Tuning a minibinder against the chemotaxis protein CheW

The target was CheW from Herbaspirillum, an adaptor protein of bacterial chemotaxis. The site consisted mostly of beta strands and their neighbouring loops, with exposed backbone, hydrophobic side chains and several polar and charged residues.

Target sequence: MSQKLFLLFSIGRDRYALQASDVSVVLPMALCKQVPGTPPWVRGLFSYGARNVPVIDLPMLASGQPAAIRVSTRLVLAHYAPAGRAPELLGLLLEQATDTLRCNPDDFLASGIANEEARYLGPVMRHQGALLQWVKVDELLDEATRALLYPESDVAGTAAQEAGA

The starting minibinder, 80 residues long: EEISLEDLAEEFLELASNYEDFEDGKEVFEKFAEKYDVEVFFWEDDEDDDNLYVAFTFREGDDDDDDDDDVFFLFRFDEQ

Folding the sequences together gives this model.
């Protein structure tokens, strides 16, 4: 049986998991720089080598409540590669993102709930008396948000001013 | 007084971009862990892609009772 590594995190009282293969790096929150003039769920840009990686506040995007900034809050740089698109890096602010789990992915089973508004919510498994829900990184952003964060070869760095932070 | 987490992360990321192979990377990250008195763990998937990970945790002590920080860095080794 093949086991895979998952990063565990919370939104509100509910627990979630990302597969570690979707993750490039997990860092402490203290590295994120804010960028004025973006929607409230866009936390800013993170300077990663020579790149500027857009960072979203996942609790804000998912529930309308901003990520609490605690010692356990992490900046996760994830591989974002929706079908038919070039891969990108996407930063996620995640609460309580300090625990990992090795498990068989087949232990995640369909939740029985289909929700088009939250297609990124995948199958679930029980762990230590609570449900974990697998979050699908490639399903996190709709087309409008993707266009905002990853403008194609156009004239507009609409976010050209964020480098001044 | 203490090195900031931002400075610590900067040093980590520079080391993560400069290792030659897995054995060199492992030694580099072990020295990093010794320098800052933190623990380091390595994992390997048993999957066909040979995904290799390194994680850093703060040294256990007084905070192993009810502390909330297990992992502060996790990095996937890149073959390139």
């Amino acid at each position: 049986m093949s086991q895979k590594l998952f990063l565990l995190f919370s939104i509100g009282r509910d627990r979630y998991a990302l597969q570690a293969s979707d993750v490039s790096v997990v860092l402490p929150m203290a590295l994120c720089k804010q960028v004025p003039g973006t929607p409230p769920w866009v936390r800013g840009l993170f300077s990663y080598g020579a790149r500027n990686v857009p960072v979203i506040d996942l609790p804000m995007l998912a529930s309308g409540q901003p990520a609490a900034i605690r010692v356990s809050t992490r900046l996760v740089l994830a591989h974002y590669a929706p079908a038919g698109r070039a891969p990108e890096l996407l930063g996620l602010l995640l609460e309580q993102a300090t625990d990992t789990l090795r498990c068989n992915p087949d232990d995640f089973l369909a939740s029985g709930i289909a929700n088009e508004e939250a297609r990124y919510l995948g199958p679930v498994m029980r762990h230590q008396g609570a449900l974990l829900q697998w979050v699908k990184v490639d399903e996190l952003l709709d087309e409008a948000t993707r266009a905002l964060l990853y403008p194609e070869s156009d004239v507009a760095g609409t976010a050209a001013q964020e480098a001044g932070a | 007084e203490e090195i900031s987490l931002e400075d610590l992360a900067e040093e980590f990321l520079e080391l993560a971009s400069n290792y030659e192979d897995f054995e060199d990377g492992k030694e580099v990250f072990e020295k990093f862990a010794e320098k800052y008195d933190v623990e380091v763990f390595f994992w390997e998937d048993d999957e066909d892609d040979d995904n290799l990970y390194v994680a850093f945790t703060f040294r256990e002590g007084d905070d192993d009772d009810d502390d909330d920080d297990d992992v502060f860095f996790l990095f996937r080794f890149d073959e390139q």

All structures here were computed, and every effect on binding is a prediction from the modelled interface, not a measurement.

At the start, the binder's third strand paired with the target strand carrying S24 to V26, while its first helix lay over target V25, L27, P28, L31 and Y48. Each mutation was made on the reference, meaning the best design so far, which was initially the starting sequence.

The first design, F75→W in the binder's third strand, was predicted to diminish binding. The phenylalanine had rested against target V25, whereas the tryptophan variant could not be placed on the target with confidence. Tryptophan keeps the aromatic character but adds a second ring, which may have been too much bulk beside the paired strands.

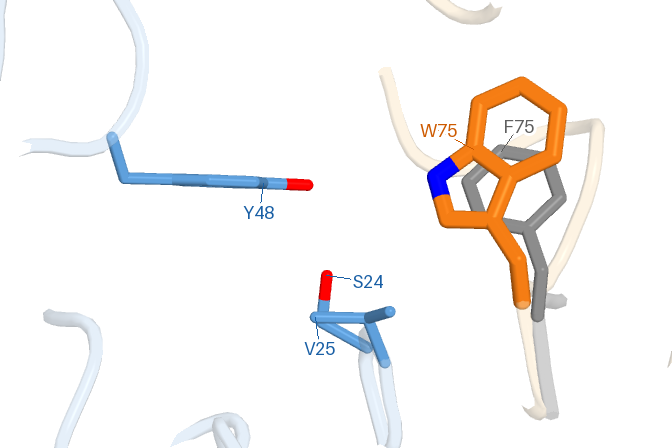
Binder F75→W, with the old side chain in gray, the new one in orange, and target S24, V25 and Y48 in blue. These views use one predicted model apiece and draw its polar contacts as dashes; only those that persist from model to model count as bonds in the text.

With D46→T in a binder loop, predicted affinity decreased sharply. The aspartate had touched target S2 and formed a hydrogen bond with it, and no dependable arrangement emerged for the mutant. Threonine can also form hydrogen bonds, but it is neutral and branches close to the backbone, so it may have suited neither that contact nor the loop's shape.

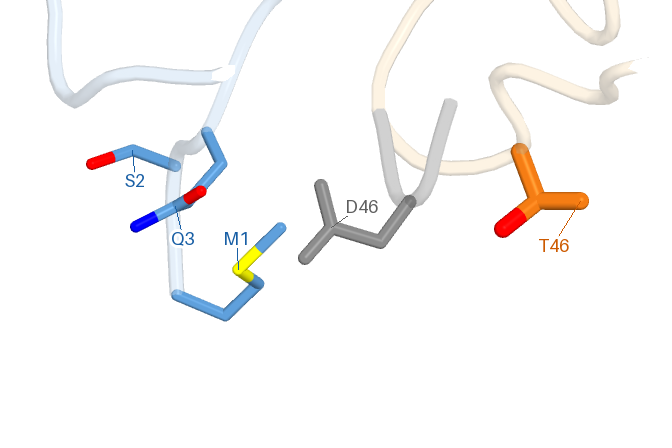
Binder D46→T beside target M1, S2 and Q3.

F72→H, in the binder's third strand, made a much poorer predicted binder. The phenylalanine had only grazed target V26, L27, P28 and R74, and the histidine version had no clear docking position. Such light contacts do not explain so large a loss, though a more polar ring could have unsettled the strand itself.

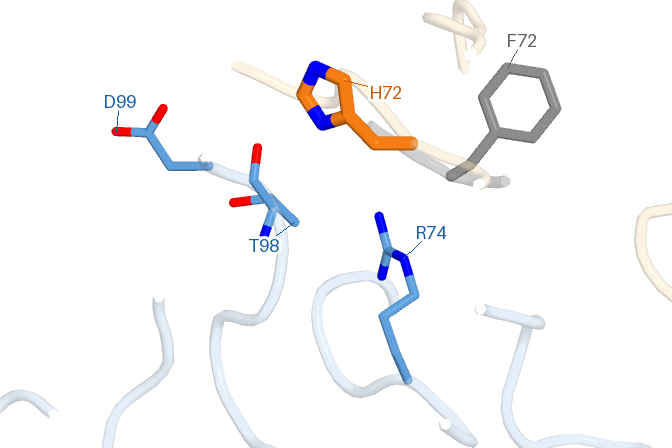
Binder F72→H with target R74, T98 and D99.

The binder loop mutation D69→W lowered predicted affinity. D69 had lain against target V71 and formed a salt bridge with target R74. Where the tryptophan variant would sit was uncertain, but a large neutral ring cannot pair charges with arginine, and either the lost charge or the added bulk could have been responsible.

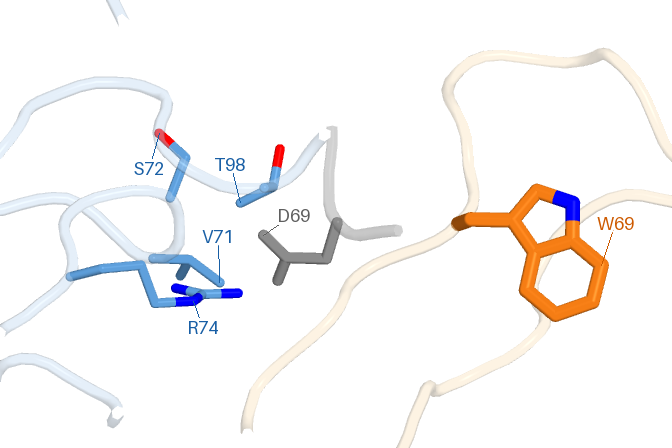
Binder D69→W laid onto the earlier design's pose, with target V71, S72, R74 and T98.

D45→E, also in a binder loop, was predicted to diminish binding greatly. The aspartate had made only marginal contact with target Q3, K4 and L5, and the mutant complex was too uncertain to interpret. Glutamate keeps the charge and adds one methylene, which suggests that side-chain length mattered here, although the contacts did not show why.

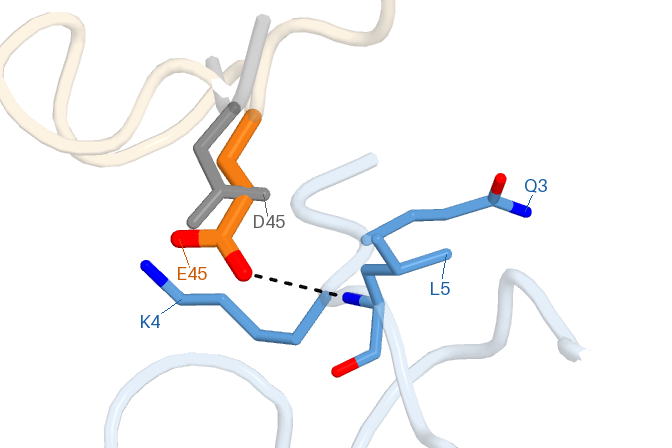
Binder D45→E next to target Q3, K4 and L5.

The design carrying D46→Q was a poorer predicted binder than the reference. It gave no reliable pose to show whether anything replaced the aspartate's hydrogen bond to target S2. Glutamine is longer and uncharged, and taken with the threonine result, this suggested that polarity alone was not enough at this position.

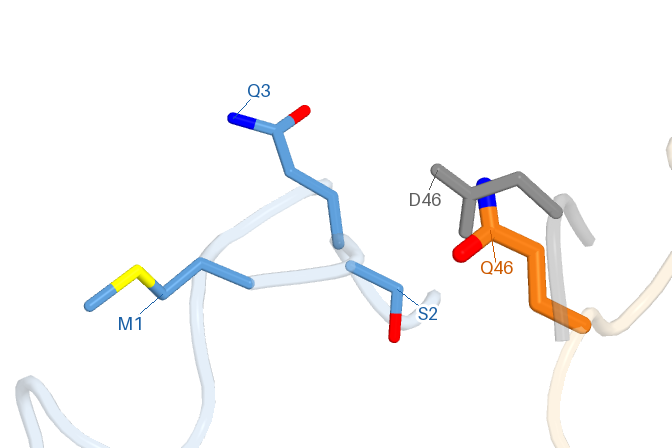
Binder D46→Q alongside target M1, S2 and Q3.

Predicted affinity fell steeply with R76→M in the binder's third strand. The arginine had formed hydrogen bonds to target H79 and the backbone of target S21, while its own backbone paired with target S24. The methionine design found no convincing placement. Its side chain is long and flexible but has neither a positive charge nor a hydrogen bond donor, a plausible handicap among these polar partners.

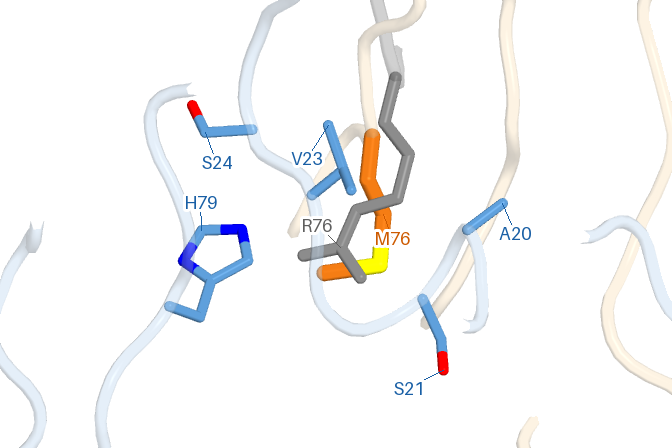
Binder R76→M among target A20, S21, V23, S24 and H79.

F73→H, on the same binder strand, was predicted to weaken binding severely. The phenylalanine had nestled against target L27 and P28, and with histidine the docking became uncertain. Leucine and proline offer a nonpolar surface, so a smaller, polar ring would probably give up its interactions with water for little in return.

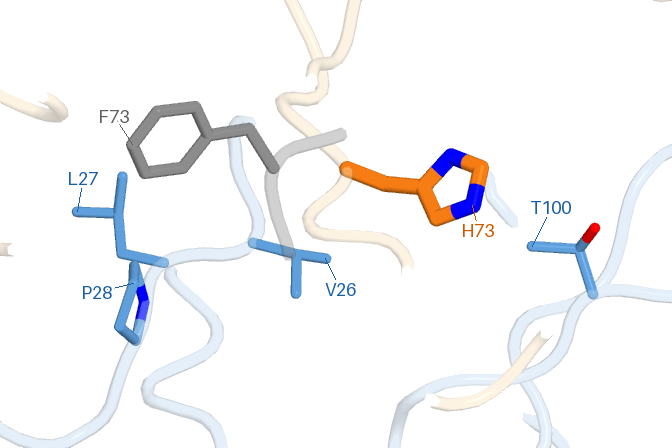
Binder F73→H superimposed on the earlier design's pose, with target V26, L27, P28 and T100.

Mutating the binder loop with V71→E caused a large decrease in predicted affinity. This valine had used its backbone to form hydrogen bonds with target R74 and the backbone of target T98. No trustworthy contacts could be read for the glutamate. Those bonds do not directly need valine, but its branched side chain favors an extended backbone and may have helped to align them.

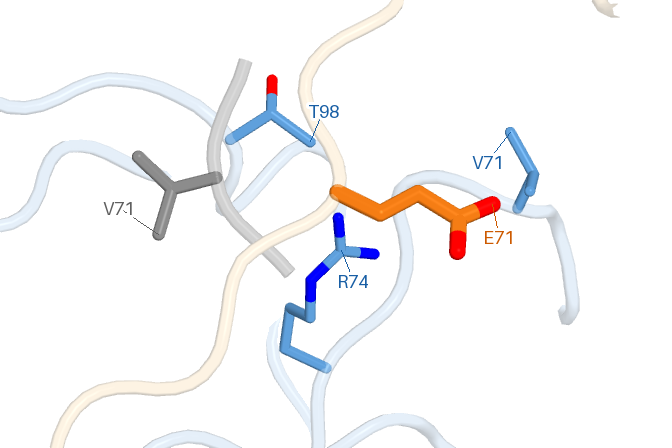
Binder V71→E near the target's own V71, R74 and T98.

D45→N produced a far poorer predicted binder. The light contact of binder D45 with target Q3, K4 and L5 again offered little explanation, and the variant's position was unresolved. Asparagine roughly preserves the size while removing the charge, the reverse of glutamate. Together, the two results suggest that this loop position depended on both properties.

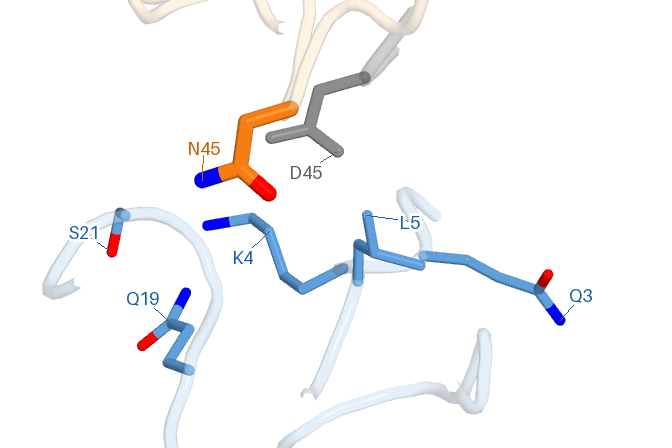
Binder D45→N with target Q3, K4, L5, Q19 and S21.

D46→E in the binder was predicted to diminish binding. The mutant was not modelled firmly enough to tell whether the hydrogen bond to target S2 survived. Since glutamate retained the negative charge, charge loss could not account for all three substitutions here. The particular geometry of aspartate seemed the likelier common factor.

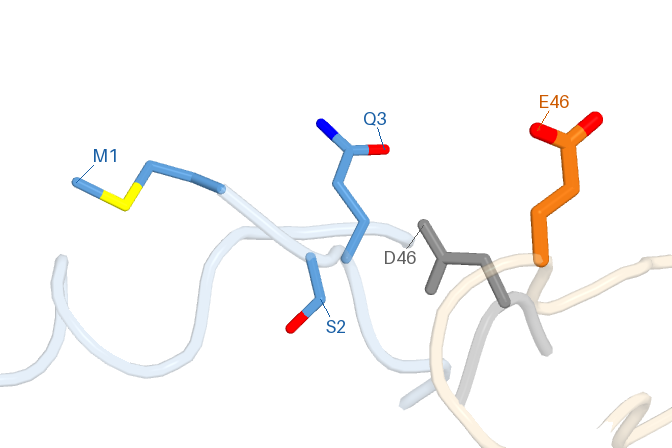
Binder D46→E close to target M1, S2 and Q3.

R76→K in the binder's third strand was predicted to boost binding greatly, and this design became the reference. Lysine kept the hydrogen bond to the backbone of target S21 and the backbone pairing with target S24. It gave up the arginine's bond to target H79 but now packed against S21. Elsewhere, binder D45 gained contact with target K4 and a hydrogen bond to the backbone of target L5, while binder D46 paired its backbone with that of target Q3. A slimmer positive side chain may have let the binder settle so that this loop could engage the target's N-terminal stretch more closely.

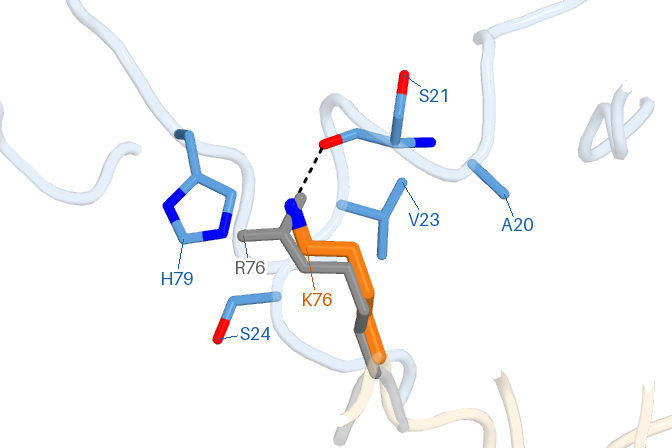
Binder R76→K with target A20, S21, V23, S24 and H79.

Adding D69→E to the binder that now carried K76 decreased predicted affinity markedly. In this reference, D69 no longer had a consistent target contact, and the glutamate only brushed target T98. The losses lay elsewhere: the hydrogen bonds from binder D45 and D46 to the backbone of target L5 and Q3 disappeared, as did the packing of binder Y53 against target S21. The longer side chain may have shifted how the binder sat, though its local contacts did not reveal how.

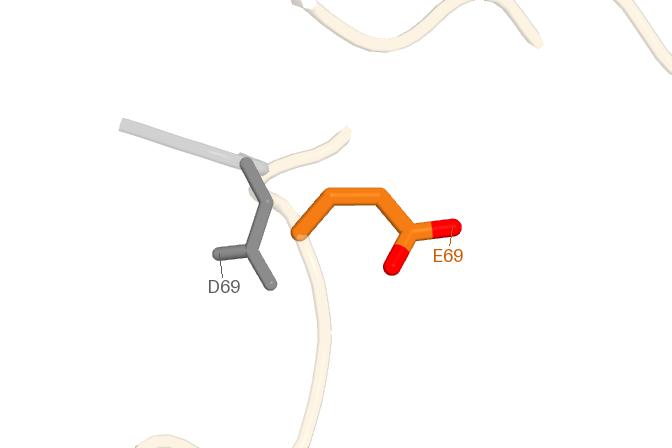
Binder D69→E, with no target residue near enough to be drawn.

L5→E, in the binder's first helix, gave a much poorer predicted binder. The leucine had leaned on target P28, and the glutamate variant lacked a well-defined bound position. A proline ring offers nothing to compensate a carboxylate, so the mutation probably spoiled a hydrophobic contact and may also have disturbed the helix's packing within the binder.

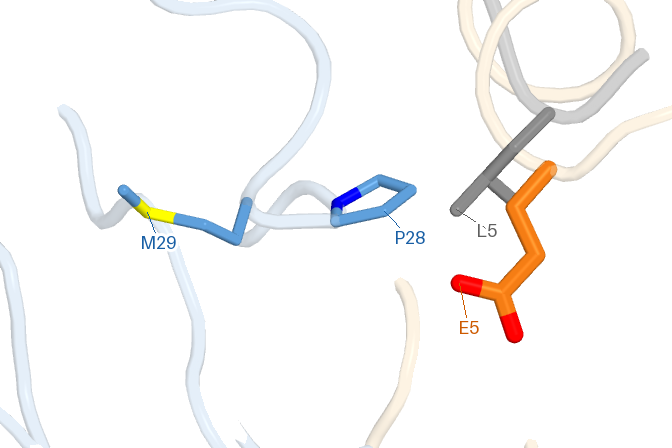
Binder L5→E beside target P28 and M29.

The binder mutation V71→A was predicted to reduce binding substantially. The reference still had the backbone hydrogen bonds from this residue to target R74 and T98, but the alanine design could not be docked reliably. A small neutral replacement had now fared badly, just as the longer charged one had. Both lack valine's branched hydrophobic shape, which supports the idea that this shape held the segment in place.

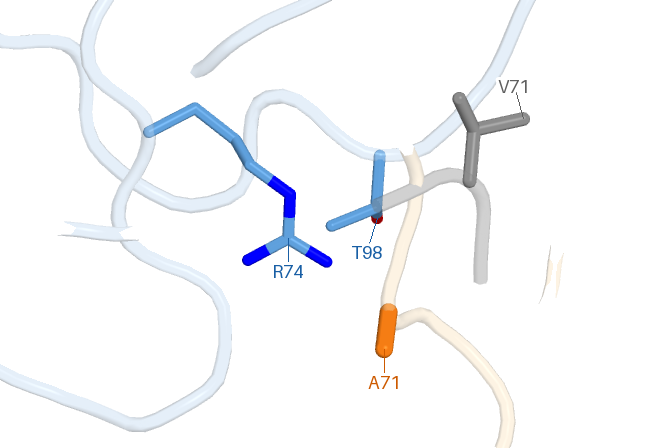
Binder V71→A overlaid on the earlier design's pose, with target R74 and T98.

With K76→A in the binder, predicted affinity dropped heavily. Lysine had provided packing and a hydrogen bond at target S21, along with backbone pairing to target S24, and no credible pose remained without it. Alanine could in principle keep the backbone pairing. Considered alongside methionine, the result therefore pointed to a need for a long side chain with a positive tip.

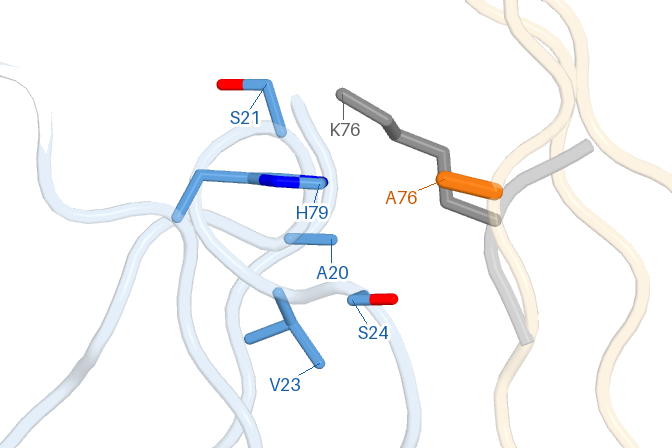
Binder K76→A among target A20, S21, V23, S24 and H79.

L74→M, in the binder's third strand, increased predicted affinity and was carried forward with K76 as the new reference. Like leucine, methionine packed against target V26 and paired with its backbone, but it also reached target L5. Its unbranched, flexible side chain probably fitted this hydrophobic surface more fully. The gain came even though binder K76 lost its hydrogen bond to the backbone of target S21, so that bond alone was unlikely to explain the value of lysine.

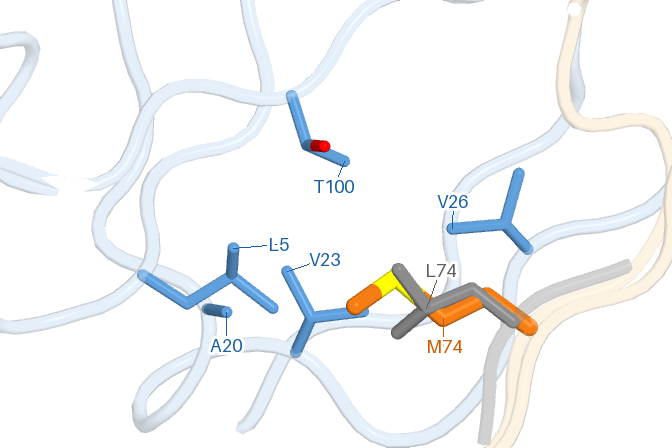
Binder L74→M with target L5, A20, V23, V26 and T100.

D70→K, in a binder loop, was predicted to diminish binding strongly. The aspartate had touched target T98 and formed a hydrogen bond with it, while lying near the like charge of target D99. Lysine removed that unfavorable pairing but lost the T98 contacts and made no salt bridge with D99, showing only a backbone hydrogen bond to target R74. Binder K76 regained its bond to the backbone of target S21, which was not enough to compensate. The aspartate's fit against T98 may have been worth more than relief from charge repulsion.

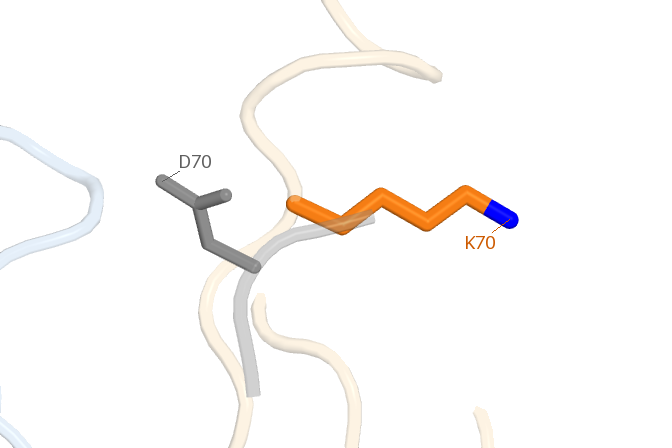
Binder D70→K with the old binder laid onto the new pose and no target residue close enough to be drawn.

The best design overall combined R76→K and L74→M. It was a far better predicted binder than the starting design, and its interface was modelled with confidence.

Its sequence: EEISLEDLAEEFLELASNYEDFEDGKEVFEKFAEKYDVEVFFWEDDEDDDNLYVAFTFREGDDDDDDDDDVFFMFKFDEQ

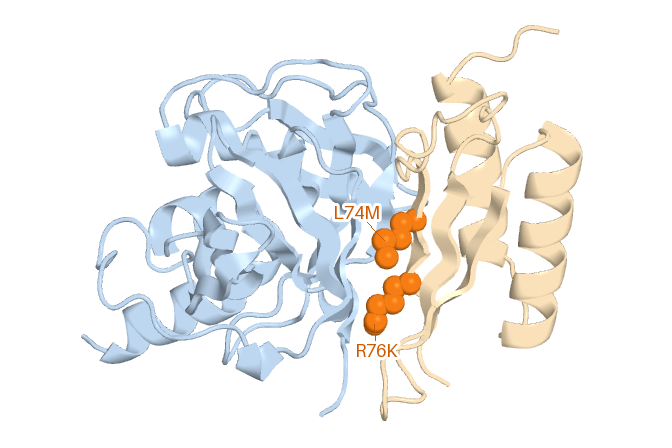
The whole final complex, with the target in pale blue, the binder in pale orange, and the changed binder side chains M74 and K76 as orange spheres.

For this face of CheW, the predictions favor a binder built around backbone pairing, with binder positions 74 and 76 bonded to target V26 and S24, and position 71 to target T98. On the binder, position 76 did best with lysine, ahead of arginine, while methionine and alanine were costly. Position 74 favored a flexible hydrophobic methionine spanning target L5 and V26, and position 71 favored branched valine. Around target L27 and P28, the predictions favor nonpolar cover from binder F73 and L5. Binder F12, L13, W43 and Y53 also packed against the target, but their importance was not tested.

In the binder's loops, the predictions favor short acidic side chains: D45 and D46 against the target's N-terminal stretch, D70 against target T98, and D69 even without a steady contact. They argue against lengthening the aspartates at 45, 46 or 69, removing their charge, or reversing the charge at 70 merely because target D99 is nearby. They also argue against histidine in place of binder F72 or F73, tryptophan in place of binder F75, and an acidic side chain where the binder's helix meets target P28.